# Shaping an antibody against an ABM domain-containing protein

The target was an ABM domain-containing protein from an Actinomycetes bacterium.

Target sequence: MADGVSYASGNWLVTSGSEDEFVSRWTDFLQWTHENIAGFQEANLIRDVVDSRHFVSFARFDDDASQGAWRSADEWAQKMGACRELCDDFQGGQFTPAASV

Starting antibody Fv, numbered sequentially along each chain: VH: EVQLVESGGVLVKPGGSLKLSCAASGFTFSKFKMSWVRQTPEKRLEWVATINKAGNIKYYTDDVKGRFTVSRDNARNNLFLQMSHLRSEDTGIYYCSRVGVFSQFEFWGRGTTLTVSS VL: DIQMTQSPTSLSVSVGETVTITCRISENTYSFVAWYQQKEGKSPQLLVYADNYLADGVPSRFSGSGSGTQYSLKINSLQSEDFGNYYCQHEYSNLFTFGGGTKVEIK

In silico complex, binder last:
Amino acid sequence: MADGVSYASGNWLVTSGSEDEFVSRWTDFLQWTHENIAGFQEANLIRDVVDSRHFVSFARFDDDASQGAWRSADEWAQKMGACRELCDDFQGGQFTPAASV
Amino acid sequence: EVQLVESGGVLVKPGGSLKLSCAASGFTFSKFKMSWVRQTPEKRLEWVATINKAGNIKYYTDDVKGRFTVSRDNARNNLFLQMSHLRSEDTGIYYCSRVGVFSQFEFWGRGTTLTVSS
Amino acid sequence: DIQMTQSPTSLSVSVGETVTITCRISENTYSFVAWYQQKEGKSPQLLVYADNYLADGVPSRFSGSGSGTQYSLKINSLQSEDFGNYYCQHEYSNLFTFGGGTKVEIK
């Protein structure tokens, strides 16, 4: 049901030279999310073709409550922090679906 | 043990210049963003400047843009704040702080006191 | 501009009471809130980061909570060493903002 679905999205500017390690840590974070957070559906990490240090992430959850459980999990700070450690900048947000085709 | 020691604060006349230093130890200095935070005589905390790990990206509160420059020497574990055109409202205790990955000021030095007065 | 409004400005409380300090951010930035304690004559010290995680060595009587635009620091069963000033802080787009502070004093 598209009206209940909740997204977390992030813009990541990775420190030069840390791009491969960042992808590894992000993948570890989202694999942990998949294994431990009921209501996690899917996540993608995409890379800017012009500035290869810039990545965008999307993580989809059943609803706001599922995303809240993720955010409140004991290991969340450790996993998220390990990713941000490799970044010069980050901007995140919460989103709901507006359209799909 | 993380330690941050600020120095260089003195009495300066308005319009004057001054450079503050912060000596860091007990951690790998080059792996962390660093900030200057000041405390006014009224006990308000005001962020002043932040510098990234490599030292090539710098951010300032609006009040100090064009007057203050933050810099770092990663080989010697030092953070600096070069100040010019000092004003009475720059008076306060200046703290050096290590910035955590969630944008928190994790560790603070003891502070160095700057007084800008005629 | 993002503003942080911290309340109350001061509290007069007795040992053993429970204290709640609130901080409102003028809009939801999806940013993280931190809380600091400053005892008289000392530097600030981190208590809470990322909204609700305790810094190392901070007693469990402290807790952070909140989301969106409203955040709180709670001190359960306040002790004599807890008197001092408390500040919230957040960051958005590499600009850092502190709340105005809350003085917690004995009475």
């Amino acid at each position: 049901m598209a009206d209940g679905v909740s997204y977390a999205s992030g813009n990541w500017l990775v420190t030069s030279g840390s791009e491969d390690e960042f992808v590894s840590r992000w993948t570890d974070f989202l694999q942990w999310t998949h294994e431990n957070i009921a209501g996690f559906q899917e996540a993608n990490l995409i890379r800017d073709v012009v500035d290869s240090r810039h990545f965008v992430s999307f993580a989809r959850f059943d609803d706001d409550a599922s995303q809240g459980a993720w955010r409140s999990a004991d290991e969340w700070a450790q996993k998220m922090g390990a990713c941000r450690e490799l970044c010069d900048d980050f901007q995140g947000g919460q989103f709901t679906p507006a359209a799909s085709v | 043990e993380v330690q941050l020691v600020e120095s260089g604060g003195v009495l300066v006349k308005p319009g004057g210049s001054l450079k503050l230093s912060c000596a860091a130890s007990g951690f790998t200095f080059s792996k962390f963003k660093m900030s200057w935070v000041r405390q006014t005589p009224e006990k308000r905390l005001e962020w002043v400047a932040t510098i990234n790990k490599a030292g090539n990206i710098k951010y300032y509160t609006d009040d100090v843009k064009g007057r203050f420059t933050v810099s770092r020497d990663n080989a010697r574990n030092n953070l600096f704040l070069q100040m010019s055109h000092l004003r009475s409202e720059d008076t306060g205790i200046y703290y050096c702080s290590r910035v955590g990955v969630f944008s928190q000021f994790e560790f603070w030095g003891r502070g160095t006191t700057l007084t800008v007065s005629s | 501009d993002i503003q942080m409004t911290q309340s109350p400005t001061s509290l007069s409380v007795s040992v053993g009471e429970t204290v709640t300090i609130t901080c409102r951010i003028s809009e939801n930035t999806y940013s993280f809130v931190a809380w600091y304690q400053q005892k008289e004559g000392k530097s600030p010290q981190l208590l809470v980061y990322a909204d609700n995680y305790l810094a190392d060595g901070v007693p469990s009587r402290f807790s952070g909570s909140g989301s969106g635009t409203q955040y709180s620091l709670k001190i359960n069963s306040l002790q004599s060493e807890d008197f001092g000033n408390y500040y919230c802080q957040h960051e958005y787009s590499n600009l850092f903002t502190f709340g105005g502070g809350t003085k917690v004093e004995i009475k």

Every structure and binding outcome here was computed rather than measured.

## CDR-L1 and the target's arginines

The first design carried L:F32→E, and the predicted outcome was a gain of affinity. (L: and H: mark the antibody's light and heavy chains; target residues have no prefix.) The phenylalanine had rested against R71 and W76, on a helical part of the target. Glutamate instead formed salt bridges with R71 and R84, suggesting that pairing with their positive charges was worth more than the ring's packing. Nearby, L:Y30 gained hydrogen bonds to Q67 and R71, while L:A50 and L:Y53 lost theirs to R71. This became the working design.

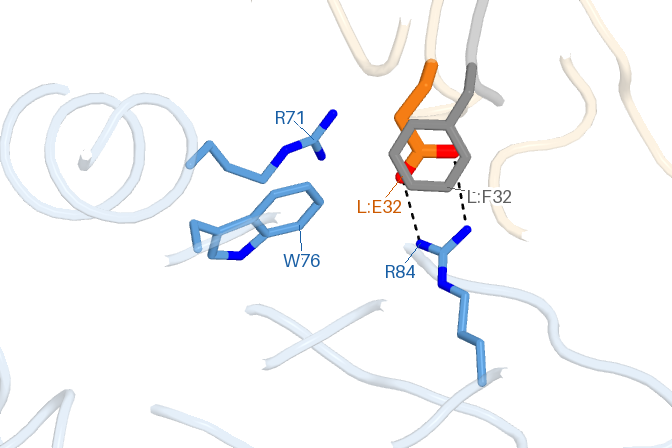
L:F32→E beside target R71, W76 and R84, with the old side chain in gray, the new one in orange and target residues in blue. Here and below, any dashes link polar atoms that lie close in one sampled model; the text counts only contacts that most of the models share.

Next door, L:S31→R was predicted to leave the antibody about as able to bind. Serine had only grazed R71 and Q91. Arginine reached F90, lying against it and hydrogen bonding to its backbone, but also brought a positive charge near R84, and L:Y30 lost contact with Q67 and G92. Gains and costs may have cancelled, and serine stayed.

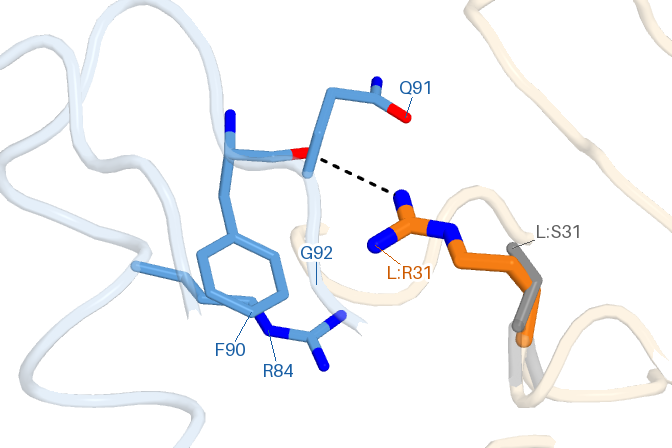
L:S31→R with target R84, F90, Q91 and G92.

Applied to the working design, L:E32→W strongly disfavored predicted binding. Tryptophan settled against W76, M80 and R84, but the salt bridges were gone, and H:F102 lost its contact with R84. Even a large aromatic surface was apparently a poor substitute for negative charge, so glutamate remained.

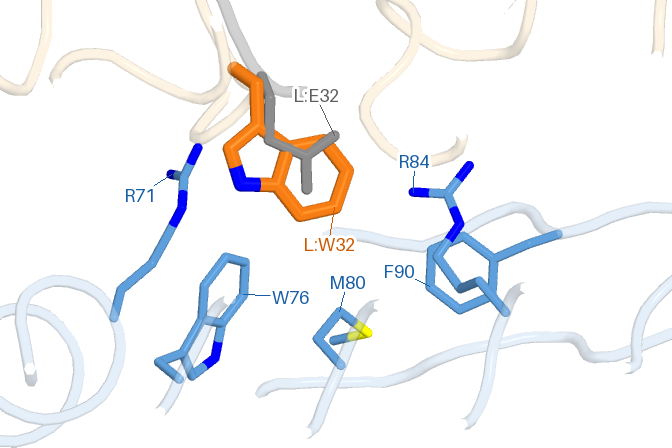
L:E32→W among target R71, W76, M80, R84 and F90.

With L:E32→R, the antibody was expected to bind far more loosely than the working design. Arginine touched R71 and W76 and hydrogen bonded to the R71 backbone. But it also put a positive charge beside R71, where there had been a negative one. Trading attraction for repulsion probably explained the loss, and the swap was dropped.

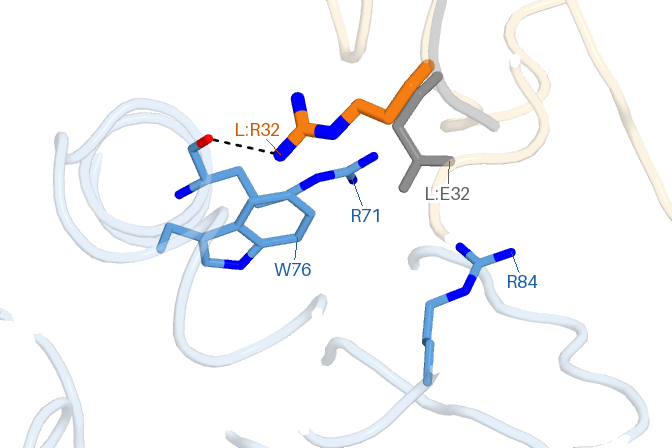
L:E32→R beside target R71, W76 and R84.

## CDR-H3 and the helical face

Following H:F102→W, the modelled complex showed essentially unchanged binding. Both rings covered W76, A77, M80, G81 and R84, a largely nonpolar patch where glycine's lack of a side chain could make room for a flat ring. Some light-chain contacts shifted, including the loss of the L:D51 salt bridge to R71. The bigger ring reached no new residues, and phenylalanine stayed.

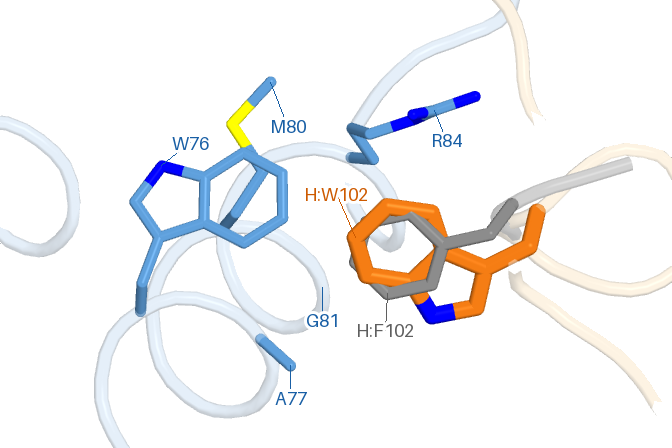
H:F102→W with target W76, A77, M80, G81 and R84.

Modelling H:F102→V suggested much poorer binding. Of that whole patch, valine reached only R84. New hydrogen bonds elsewhere, from H:S103 to R84 and from L:Y53 to the D74 backbone, did not make up the difference. The helix seemed to need a broad side chain across it, and the swap was discarded.

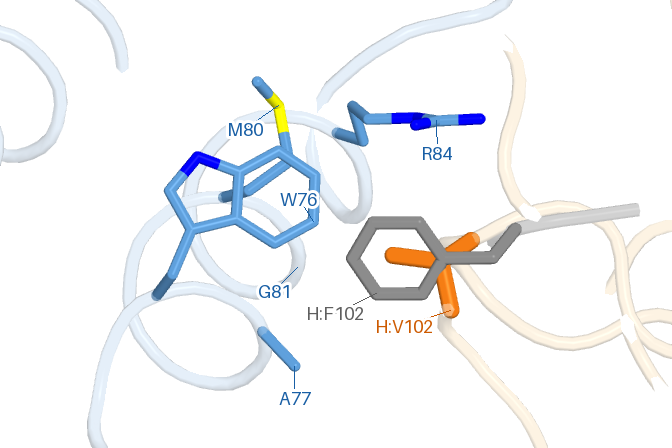
H:F102→V with target W76, A77, M80, G81 and R84.

## Across the light-chain loops

For L:S93→E, in CDR-L3, the prediction was no real change in affinity. In the working design serine only brushed Q91, on a target strand, and glutamate did the same. Unlike the acid at L:32, this one found no positive partner, which may be why it added nothing. It was not kept.

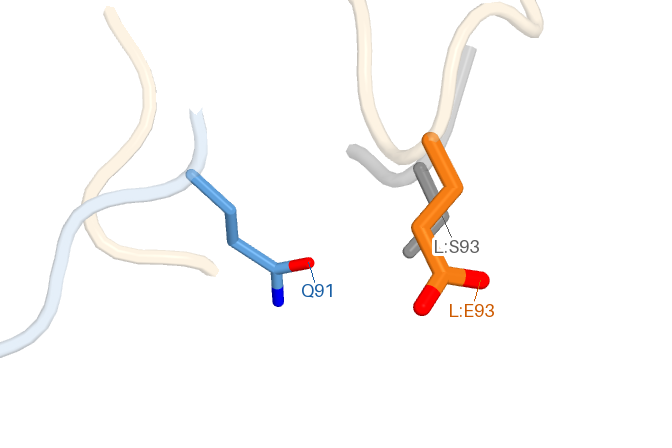
L:S93→E near target Q91.

In CDR-L2, L:N52→V was expected to leave the antibody just as able to bind. Asparagine and valine each made only glancing contact with S72, and the other contacts held. With so little engagement, polarity seemed not to matter, and the working design stood.

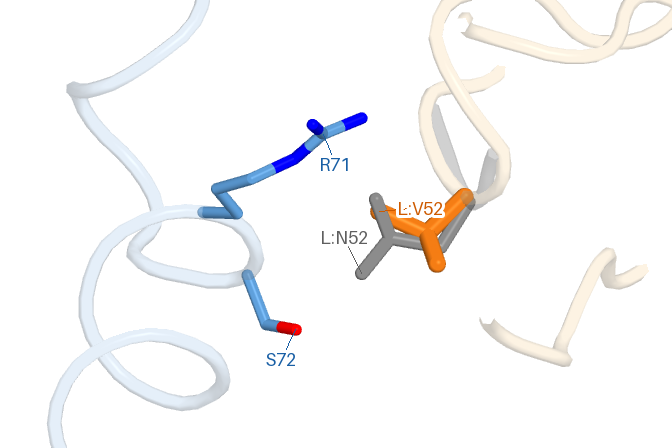
L:N52→V near target R71 and S72.

Back in CDR-L1, L:E32→D was computed to be neutral for binding. The shorter acid still bridged R71 and R84. L:Y30 lost its hydrogen bonds to Q67 and R71, while the L:A50 backbone regained its bond to R71. Glutamate stayed, but the comparison taught us something: charge appeared to matter more here than exact length.

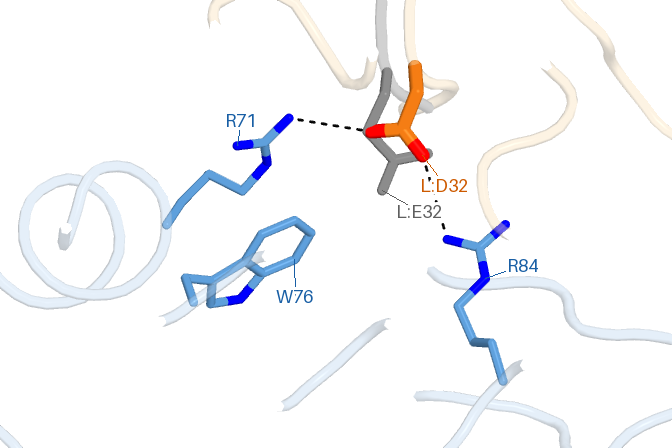
L:E32→D beside target R71, W76 and R84.

With L:S93→N, predicted binding was on par with the working design. Asparagine, like serine and glutamate, merely skimmed Q91. The position looked tolerant of polar side chains, perhaps because it lay at the edge of the interface, and serine was retained.

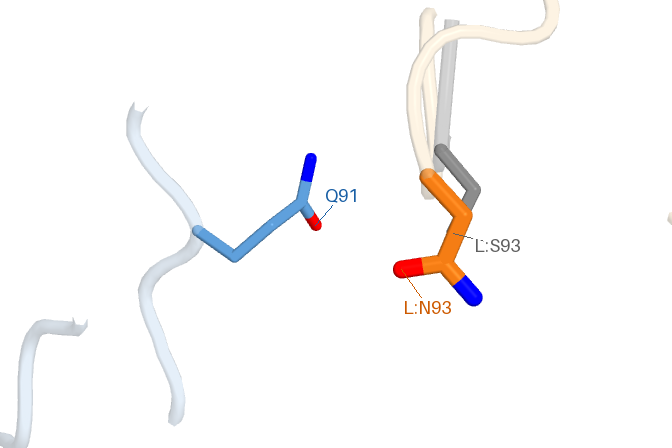
L:S93→N near target Q91.

Following L:D51→Q, in CDR-L2, the complex showed about the same computed binding. Aspartate had formed a salt bridge with R71, whereas glutamine hardly reached it, and the L:Y30 backbone lost its bond to R71 too. So not every salt bridge seemed to count equally, possibly because L:E32 already paired with this arginine. Aspartate stayed.

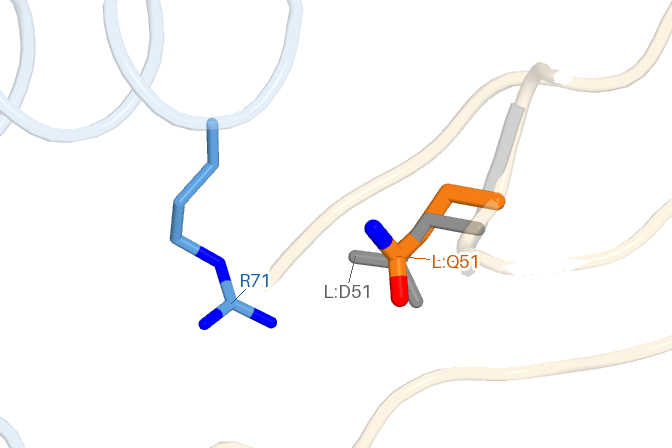
L:D51→Q beside target R71.

Modelling L:Y53→H suggested better binding. Tyrosine had leaned on A77 and hydrogen bonded to the backbone at A73 and A77. Histidine kept the packing and gave up those bonds, while L:E32 gained contact with W76. The smaller ring may have fitted more comfortably, but the contacts did not clearly explain the gain. The working design now carried L:E32 and L:H53.

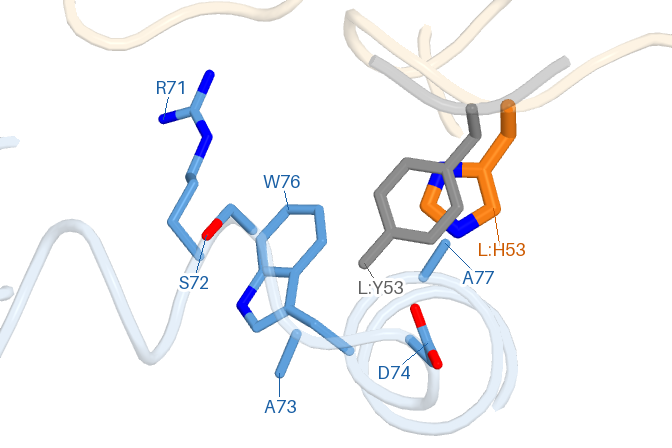
L:Y53→H among target R71, S72, A73, D74, W76 and A77.

## CDR-H3 and CDR-L2 along the helical surface

For H:F102→Y, the predicted outcome was a loss of affinity. Tyrosine covered the same patch as phenylalanine and added hydrogen bonds to the backbone at A77 and G81, while L:E32 lost contact with W76. Why did extra bonds not help? Perhaps they failed to repay the cost of taking a hydroxyl out of water. Phenylalanine remained.

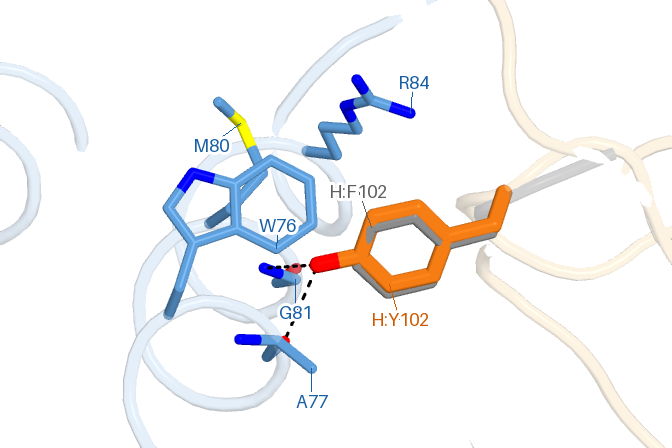
H:F102→Y with target W76, A77, M80, G81 and R84.

The H:F102→E design was predicted to be far less able to bind. It could not be placed reliably on the target, so we had no new contacts to read. Presumably a small charged side chain could not replace a ring on that nonpolar patch, even with R84 nearby. It was set aside.

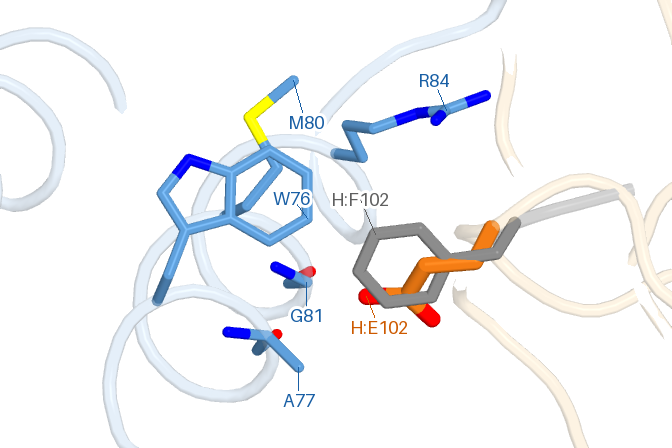
H:F102→E with target W76, A77, M80, G81 and R84.

Applied to the working design, H:V101→Y was neutral for predicted binding. Valine had nestled against G81, R84 and E85. Tyrosine gave up the packing with R84 but kept the rest, along with the hydrogen bond from its own backbone to R84. There was evidently room for a ring but no reward, and valine stayed.

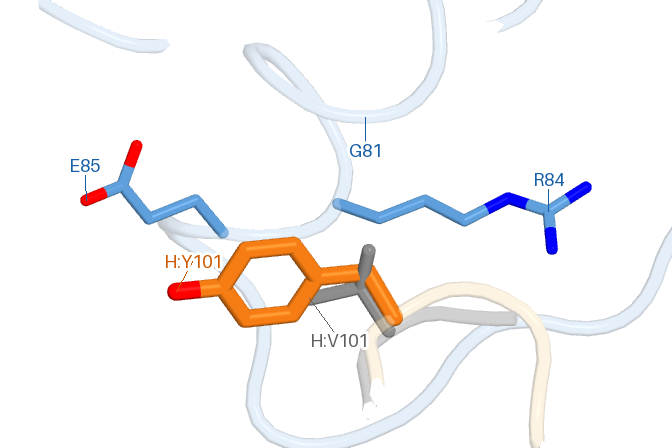
H:V101→Y beside target G81, R84 and E85.

With H:V101→I, the antibody was expected to bind more loosely than the working design. Isoleucine touched the same residues as valine and kept the backbone hydrogen bond, so the contacts offered no explanation. Nor did size alone, since tyrosine had been tolerated. The swap was dropped.

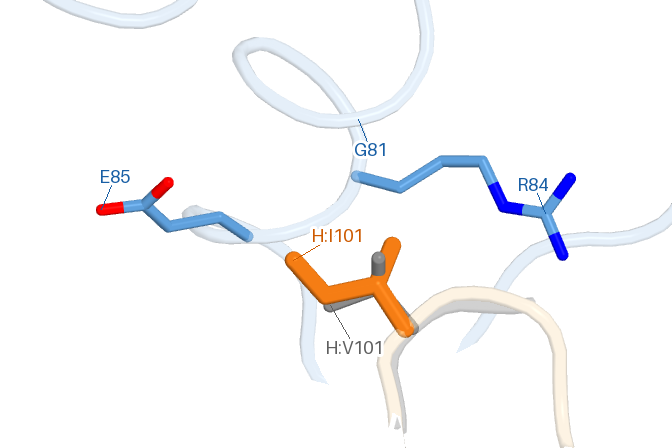
H:V101→I beside target G81, R84 and E85.

Following L:N52→V, applied this time to the design carrying L:H53, the modelled complex showed improved binding. Valine sat against S72, which asparagine had only grazed. L:H53 gained contact with S72 and a hydrogen bond to the R71 backbone, and L:A50 met W76 as L:E32 left it. L:Y30 lost its packing with Q67 and its backbone bond to R71. Since this swap had been neutral beside L:Y53, the histidine probably let the loop settle differently. The valine was kept.

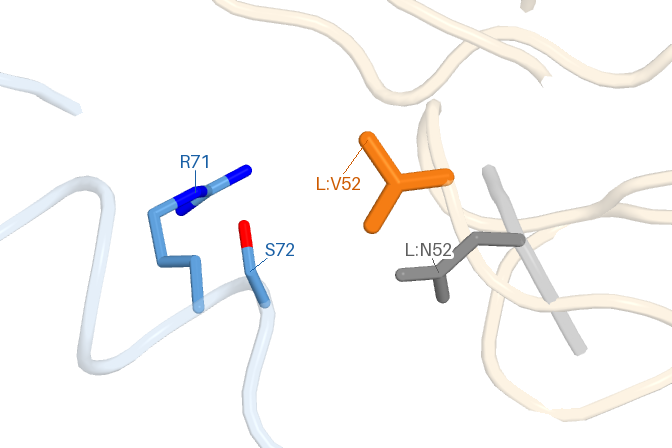
L:N52→V near target R71 and S72.

## The whole interface

The best design combined L:F32→E, L:Y53→H and L:N52→V. It was predicted to bind far better than the starting antibody, and its interface was modelled with confidence.

Final sequence: VH: EVQLVESGGVLVKPGGSLKLSCAASGFTFSKFKMSWVRQTPEKRLEWVATINKAGNIKYYTDDVKGRFTVSRDNARNNLFLQMSHLRSEDTGIYYCSRVGVFSQFEFWGRGTTLTVSS VL: DIQMTQSPTSLSVSVGETVTITCRISENTYSEVAWYQQKEGKSPQLLVYADVHLADGVPSRFSGSGSGTQYSLKINSLQSEDFGNYYCQHEYSNLFTFGGGTKVEIK

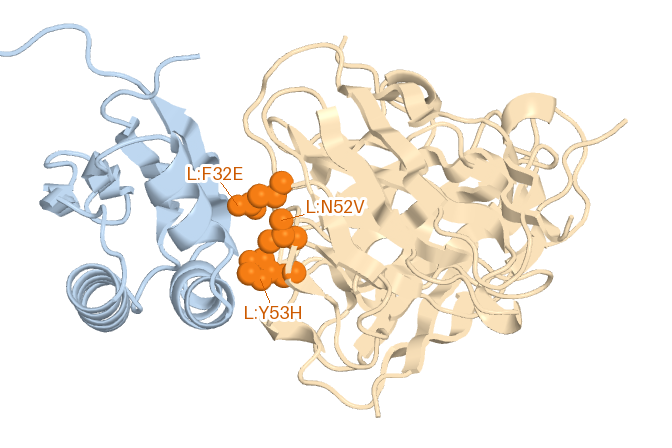
The final complex, with the target in pale blue, the antibody in pale orange and the side chains that differ from the start as orange spheres.

So what did this target want? The predictions favored two anchors. One was an acid at L:32, glutamate or aspartate, bridging R71 and R84. The other was a hydrophobic aromatic at H:102, phenylalanine or tryptophan, lying across the helical patch from W76 to R84. In CDR-L2 they favored histidine at L:53, together with a valine at L:52 that helped only once the histidine was there.

Around these, H:V101 lay against G81, R84 and E85, with tyrosine an acceptable alternative. H:K53 hydrogen bonded to T15 and the backbone of E85 and C87, L:Y30 touched Q94, and L:A50 touched W76, though those three positions were never varied. The swaps tried at L:31, L:51 and L:93 made little predicted difference.

The predictions argued against an aromatic or positive residue at L:32, against isoleucine at H:101, and against shrinking H:102, charging it or adding a hydroxyl to its ring.